The target is YwiB, a putative beta-barrel protein from Lentibacillus; the sequence used here may be just one domain of it.

Target sequence: MKVAIELRTALDDQGQLEYHTTKAKGSLYQKGIKDVVIFEEDTEEGVIKNMLTIQSDKVSIKRTGAMTMHQQFSTERSTENVLRHPYGTIHMETDTQTIHYDQDAGHLTVDYAVKLNGQEPRQQQLEVLLVSDNGQEEER

The binder was an antibody Fv, starting from: VH: EVQLVESGGGLVQPGGSLRLSCAASGFKWRSPFYHWVRQAPGKGLEWVAGIFEGFGFTYYADSVKGRFTISADTSKNTAYLQMNSLRAEDTAVYYCARVDVKDDELSVYWGQGTLVTVSS VL: DIQMTQSPSSLSASVGDRVTITCRASQDIDNYLAWYQQKPGKAPKLLISWADTLQSGVPSRFSGSGSGTDFTLTISSLQPEDFATYYCQQVYVLPKTFGQGTKVEIK

The two are predicted to dock like this:
């Protein structure tokens, strides 16, 4: 199924929310107990392929291309990954507090804390909105 | 074509606050790294703070942690440095730097710098 | 934090001289090292990324080498416009620390 994706990362810094937003188009696949969203981001450095996998107690984001990252969110344990980028590496430790997925609304929220390179944890929220993009017609 | 312009520097008393701005124009990249780097008069370069827009994360040098806050407004293509509880040792030229990777090439863009003087 | 130590702190040289500046990291940073040139009153200019990759528009007399903890910037034949201060910076992990700088002066 074709979808429009809006992915937001909100950072709570001293009581003030800051946002980073990505918009893309992609495909949603429902495979038993999980949903898989595949989308690409066109950048001047090339294509970044994204795979978002959603289960009730687990979410993962895998990015490949100009950078590599596989961040996992689990309410059962903290997780670790390394982001590899041409401008360096970032060691990430993720402590996931909640995962909320409303499949009918196409709305995912993940509340978590993250440490970058061992610094003090910061509270963040991942929000994903999926909107059906089938049957859209471009008018001249 | 591509340009970074810092603003907001000036003279301030110890304990005061300033907000620096770094306005970017001519860029197409969606998830840049913005860094603030400062240079005290006659001294070397000191990395101060960075924001990683693709991840919504910030990091601070120990010398400024708890006093400075970096942020970005992607709709305005602008990064900010809020500086609170300023001290004499914060006196420096503050440069904004933006790091982009294109076609596996690293590009680092710098602004002209803005002077912050902390003096009574 | 990763400490970056440059040698020498300053040097005097004549036009045409071969100049070598070294930079040592307190821990392994692979090839995640940048070299900058800075002239008075100007922002730093990136010369070399990833230890040995020359940036576009930088003259070929500049070269970089090294990996791990020991790095070198070489200017094969010093020109009048090369009198400046040079900085290494590790870009491996946060904070992305600079060396203290090497001032290259006319003899």

The starting site centered on the target's P86–Y87 loop and the strands flanking it, extending to E44, M67, L116 and Q119. Both antibody chains gathered around Y87. Heavy- and light-chain residues carry the prefixes H: and L:, and target residues have none. Numbering is sequential along each chain and follows no antibody scheme.

All the structures and binding outcomes below were computed, and none was measured. Each variant was built on, and compared with, the best design up to that point, called the parent sequence.

## Variant 1: H:S31G

The H:S31G variant was predicted to associate with the target about as readily as the parent sequence. H:S31, in CDR-H1, had no consistent target contact, so its side chain presumably contributed little. The variant could not be placed reliably on the target, which left the glycine's contacts unknown. The mutation was not kept.

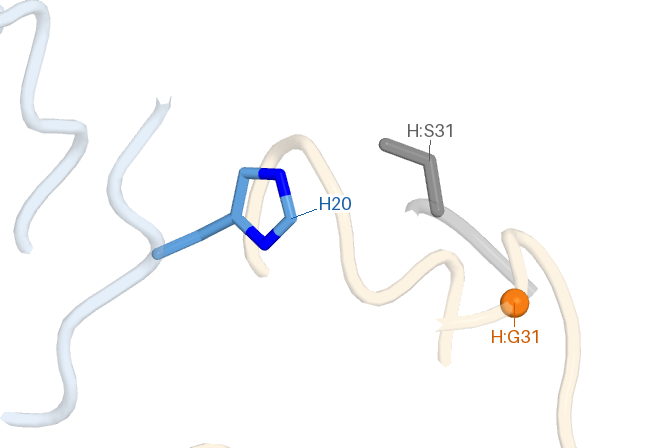
H:S31G near target H20, overlaid on the parent's pose, with the old side chain gray, the new one orange and target residues blue. Here and below, any dashes link polar atoms that lie close in one sampled model; some don't hold up in repeat predictions, and the text doesn't count them.

## Variant 2: H:R30G/H:G56N/H:F57P

After H:R30G/H:G56N/H:F57P, the modeled binder held the target more loosely than the parent did. H:R30 had made no regular contact, H:G56 had grazed L11, and H:F57 had rested against L116. Proline at H:57 may have given up that hydrophobic contact or distorted CDR-H2, but with no trustworthy pose and three simultaneous mutations, the cause remained open. The parent stayed.

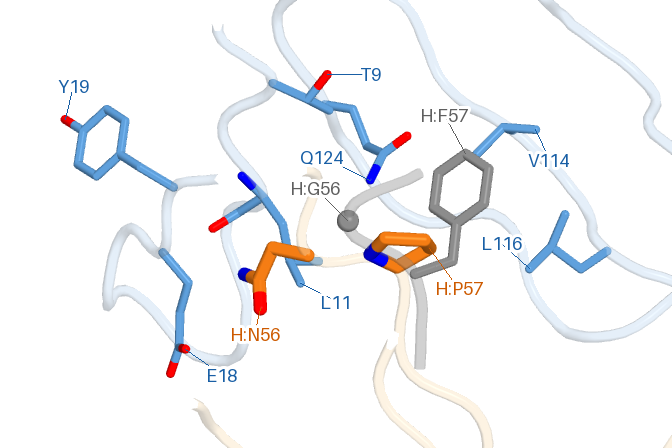
H:G56N and H:F57P overlaid on the parent's pose, near target L11, E18, V114 and L116.

## Variant 3: L:K96Y

In silico, L:K96Y improved affinity over the parent. The lysine, in CDR-L3, had lain against Y87 and hydrogen-bonded to its backbone. The tyrosine instead hydrogen-bonded to H85 and the backbone of T89, tying together both flanks of the target loop. A rigid ring with a hydroxyl that can both donate and accept hydrogen bonds probably suited this spot better than a flexible cation.

The surroundings adjusted too. H:F52 met I90, H:L106 met P86 and H:V108 met Y87, while H:V101 left H85. L:W50 lost its hydrogen bond to the P86 backbone, and L:Y92 its backbone pairing with T89. This variant became the parent.

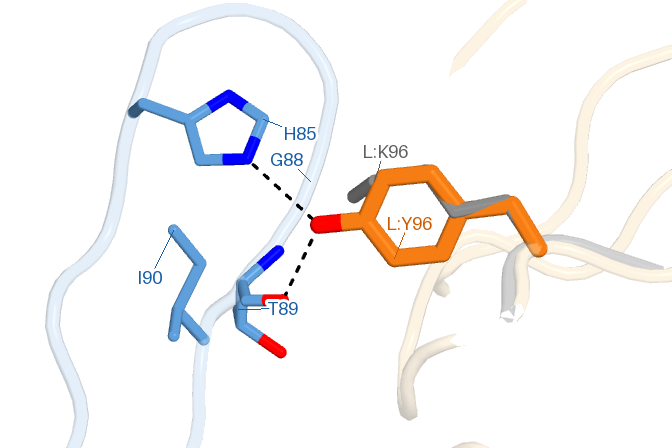
L:K96Y with target H85, G88, T89 and I90, the old binder overlaid on the new pose.

## Variant 4: H:F57L

When H:F57L was modeled, the stability of the complex was essentially unaffected. The phenylalanine had covered I90, M92 and L116, and leucine retained M92 and L116. Elsewhere, H:F55 settled against R63, and H:D100 approached the like-charged E45. This greasy patch appeared to accept an aliphatic side chain as well as an aromatic one. The parent was retained.

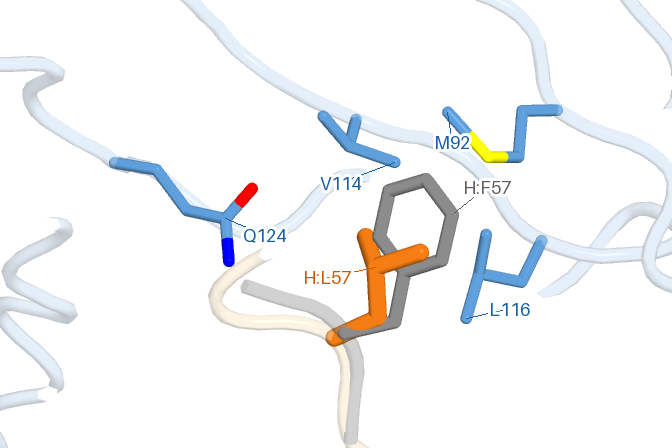
H:F57L with target M92, V114 and L116, the old binder overlaid on the new pose.

## Variant 5: H:W29N/H:F55K

For H:W29N/H:F55K, predicted binding was about level with the parent. H:W29 had leaned on E44; asparagine touched both E44 and E45 and hydrogen-bonded to the latter. Lysine at H:55 kept the phenylalanine's contact with M67 but lost L83 and brought a positive charge close to R63. L:W50 also regained its bond to the P86 backbone. Gains and losses may have canceled, although the two mutations were not tested separately. Neither was carried forward.

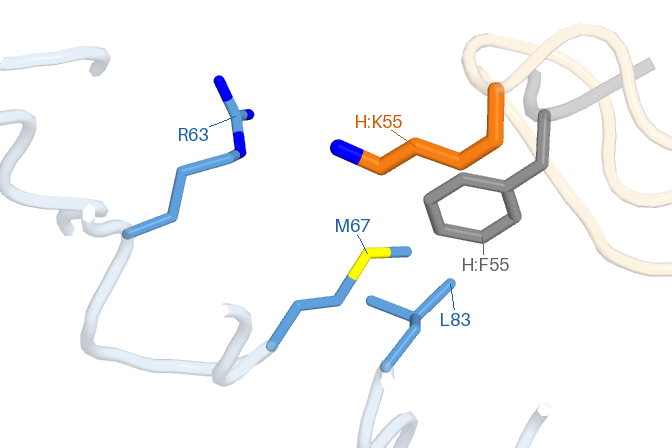
H:F55K with target R63, M67 and L83.

## Variant 6: H:V99P/L:D30E/L:D52S

The H:V99P/L:D30E/L:D52S variant was predicted to associate more readily than the parent. Proline at H:99 sat against Y87 just as valine had, and neither light-chain position engaged the target consistently before or after. L:Y96 came to rest on Y87 and H:K28 on E44, while H:D100 moved near the similarly charged E45.

These contacts did not clearly explain the gain. Proline may have stiffened CDR-H3 in a useful shape, and L:D52S removed a negative charge from a binder facing an acidic target, but no mutation could be credited individually. All three entered the parent sequence.

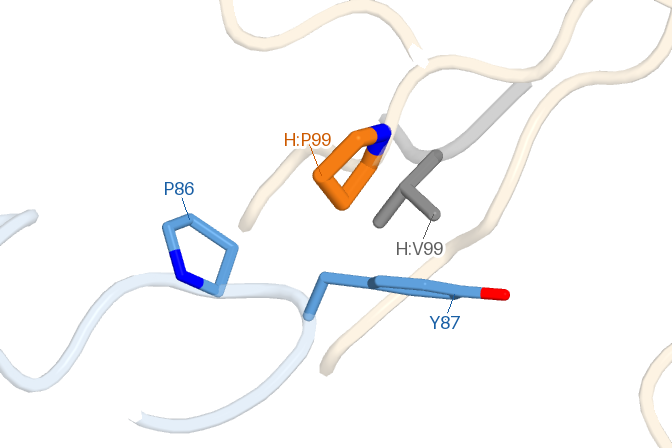
H:V99P with target P86 and Y87.

## Variant 7: H:W29L

With H:W29L, the binder was expected to hold on about as tightly as the parent. Tryptophan had only brushed E44 in this background, and leucine did the same. H:R30 took over from H:K28 in contacting E44. The large indole seemed dispensable at this edge of the site, and the parent was left as it was.

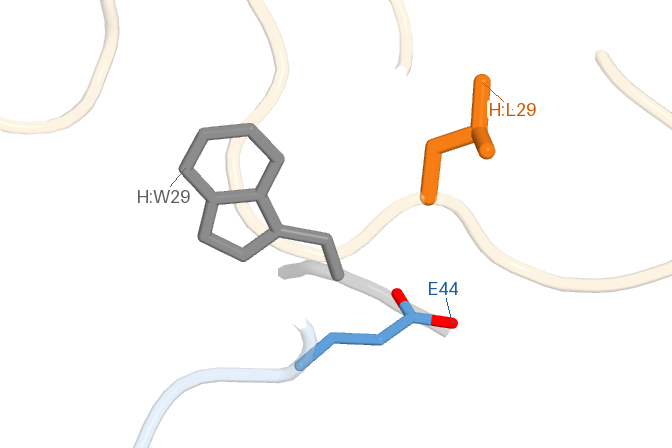
H:W29L beside target E44, the old binder overlaid on the new pose.

## Variant 8: H:G56R/H:F57L

The computed affinity of H:G56R/H:F57L exceeded that of the parent. Glycine at H:56 had merely skimmed L11, R122 and Q124. Arginine lay against L11, formed a salt bridge with E18 and hydrogen-bonded through its backbone to R122. Leucine at H:57 covered I90, M92 and L116, where phenylalanine had covered M92, V114 and L116.

Because H:F57L alone had been neutral in an earlier parent, the arginine was the likelier source of the gain, its long stem supplying packing and its charged tip reaching the glutamate. In addition, the backbones of H:R30 and H:S31 bonded to E45, and H:D100 drew away from it, though the H:T58–R122 hydrogen bond and the H:K28–E44 contact were lost. Both mutations were carried forward.

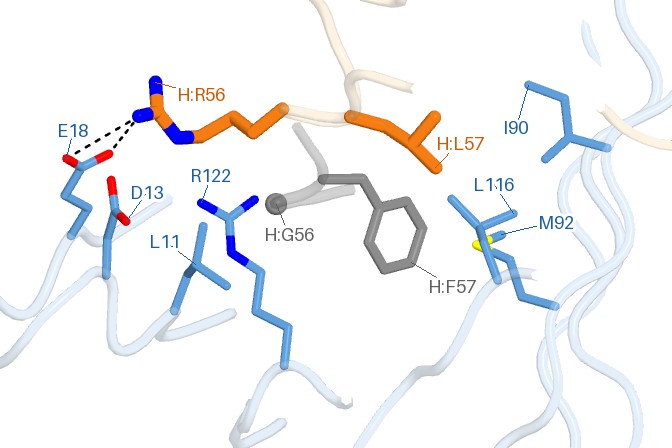
H:G56R and H:F57L with target L11, E18, I90, M92, L116 and R122.

## Variant 9: H:F52I/L:Y96Q

Modeling H:F52I/L:Y96Q gave a less stable complex than the parent's. Isoleucine at H:52 preserved the contact with I90. Glutamine at L:96, however, bonded to the Y87 backbone, much as the original lysine had, and gave up the tyrosine's links to H85 and T89.

The pose shifted as well. H:W29 left M67 and P86, and H:F33 moved from M67 to Y87. A new salt bridge between L:E30 and R84 and restored backbone pairing between L:Y92 and T89 apparently did not compensate. Losing the tyrosine was a plausible cause, though the smaller residue at H:52 may have contributed. The variant was set aside.

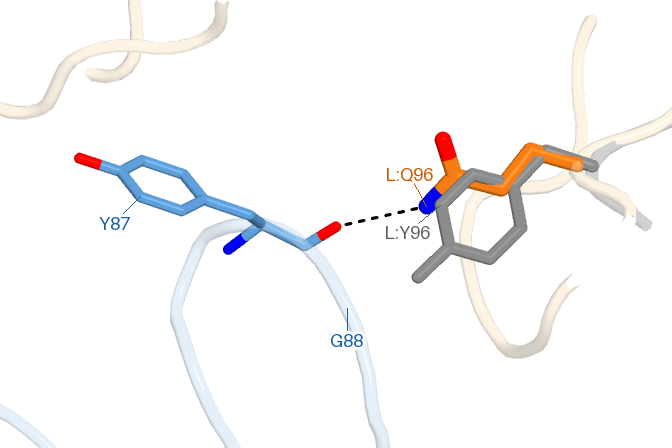
L:Y96Q with target Y87 and G88, the old binder overlaid on the new pose.

## Variant 10: H:S31P/H:R56T/L:Q89M

Predicted binding for H:S31P/H:R56T/L:Q89M was weaker than for the parent. Each mutation removed a polar interaction. Proline, which has no amide hydrogen, lost the backbone bond from H:31 to E45 and only grazed M67. Threonine at H:56 still touched L11 but lacked the E18 salt bridge and the backbone bond to R122. Methionine at L:89 stayed against Y87 without the glutamine's hydrogen bond.

H:W29 picked up a backbone bond to E45, H:T58 bonded to R122 again and H:H35 contacted Y87, seemingly too little to offset the losses. The blame could not be apportioned, and the parent stood.

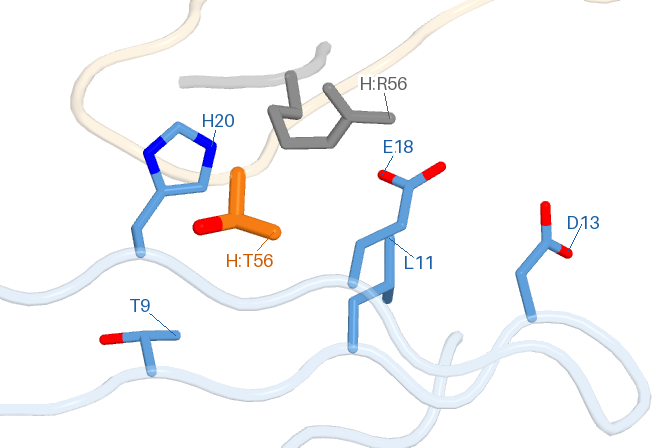
H:R56T with target T9, L11, E18 and H20.

## Variant 11: H:G54K

The H:G54K variant associated more readily than the parent in the model. Glycine had offered the target no stable contact, whereas lysine reached across H20 to form a salt bridge with E41. That put it near the positive R63, but the new ion pair and packing apparently outweighed any repulsion.

H:F55 gained contact with R63 and H:H35 with Y87. H:W29 moved from M67 and P86 to E44, and H:R30 lost its backbone bond to E45. As at H:56, a long basic side chain had replaced a CDR-H2 glycine and found a glutamate. This variant became the parent.

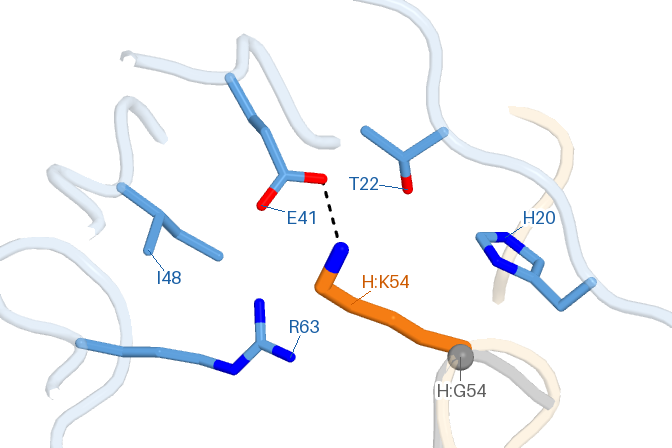
H:G54K with target H20, E41 and R63, the old binder overlaid on the new pose.

## Variant 12: H:W29Y

After H:W29Y, the predicted grip on the target was about the same as the parent's. Tryptophan had stretched along D42, T43 and E44. Tyrosine touched T43 and bonded to E44 through its backbone, and the backbone of H:K28 did likewise. Together with the asparagine and leucine variants, this suggested that the acidic loop cared little which of these side chains occupied H:29. The tryptophan stayed.

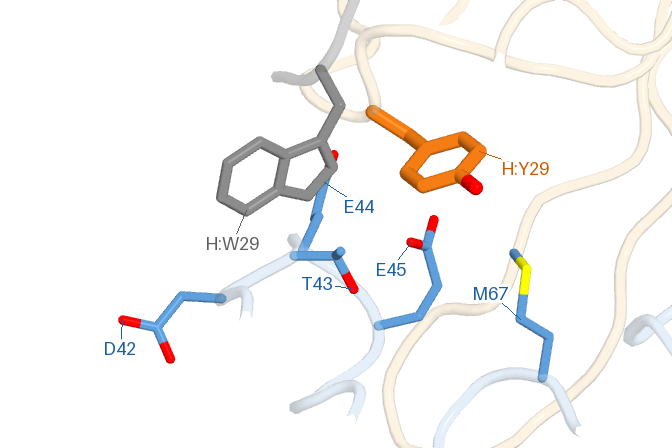
H:W29Y with target D42, T43, E44 and E45.

## Variant 13: L:Y96I

In silico, the affinity of L:Y96I fell far below the parent's. Tyrosine had packed against Y87 while hydrogen-bonding to H85 and the T89 backbone. Isoleucine is short, branched and nonpolar, and its side chain could make neither bond. No dependable pose emerged, so the structural explanation is an inference, but this single mutation showed how heavily the prediction relied on L:Y96. It was not kept.

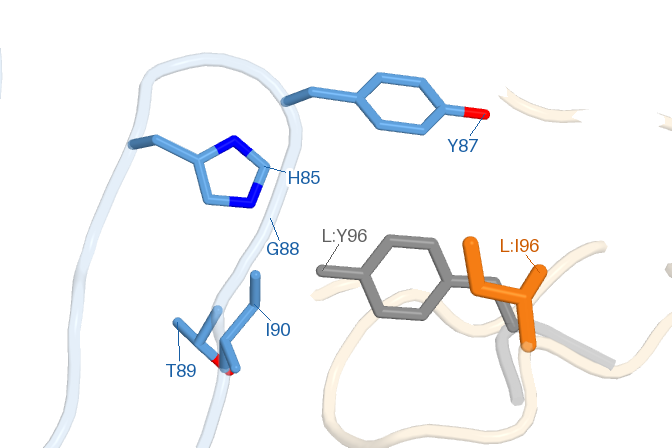
L:Y96I overlaid on the parent's pose, with target H85, Y87, G88, T89 and I90.

## Variant 14: H:H35A/H:F55L/L:Y96W

When H:H35A/H:F55L/L:Y96W was modeled, the complex was destabilized relative to the parent. Alanine at H:35 no longer reached Y87. H:F55 had spanned R63, M67, M69 and L83, with a backbone bond to Q124, and leucine kept only L83. Tryptophan at L:96 lay against Y87 and G88 but bonded to neither H85 nor T89, hinting that an aromatic ring alone could not stand in for tyrosine.

The H:R98–E44 salt bridge also disappeared, as did the unfavorable approach of H:D100 to E44. Any of the three mutations could have contributed to the decline, and none was adopted.

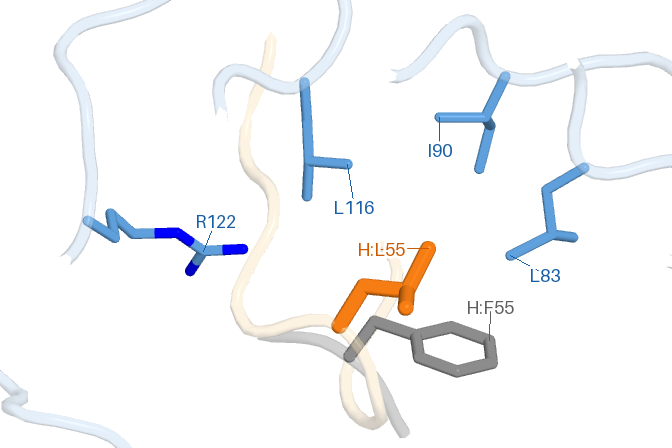
H:F55L with target L83, I90, L116 and R122, the old binder overlaid on the new pose.

## What the target favors

The best design overall was variant 11, which carried H:G54K/H:G56R/H:F57L/H:V99P/L:D30E/L:D52S/L:K96Y. Its predicted binding was far better than that of the starting Fv, although its modeled interface was only moderately certain.

Final sequence: VH: EVQLVESGGGLVQPGGSLRLSCAASGFKWRSPFYHWVRQAPGKGLEWVAGIFEKFRLTYYADSVKGRFTISADTSKNTAYLQMNSLRAEDTAVYYCARPDVKDDELSVYWGQGTLVTVSS VL: DIQMTQSPSSLSASVGDRVTITCRASQDIENYLAWYQQKPGKAPKLLISWASTLQSGVPSRFSGSGSGTDFTLTISSLQPEDFATYYCQQVYVLPYTFGQGTKVEIK

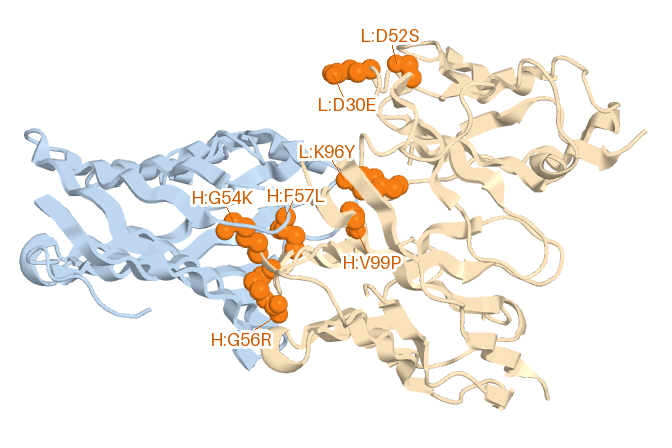
The final complex, with the target pale blue, the binder pale orange and side chains that differ from the start shown as orange spheres.

The predictions favored a binder that enclosed Y87, here with packing from H:H35, H:P99, H:L106, H:V108 and L:V91 and hydrogen bonds from L:Y36 and L:Q89. The clearest preference was for tyrosine at L:96, bridging H85 and the T89 backbone. Lysine and especially isoleucine fared worse there, as did the combinations containing glutamine or tryptophan.

CDR-H2 carried the other main part of the interface. The models favored long basic residues at H:54 and H:56, reaching E41 and E18, alongside hydrophobic residues covering M67, M69, L83, I90 and M92. Phenylalanines at H:52 and H:55 supplied much of that cover, and either leucine or phenylalanine served at H:57. H:29 tolerated varied side chains without gain.

On these predictions, the main thing to avoid is replacing L:Y96. Shrinking H:35, H:52, H:55 or H:56, putting proline at H:31 or H:57, and removing the polar group at L:89 also call for caution, though those changes appeared only in combinations.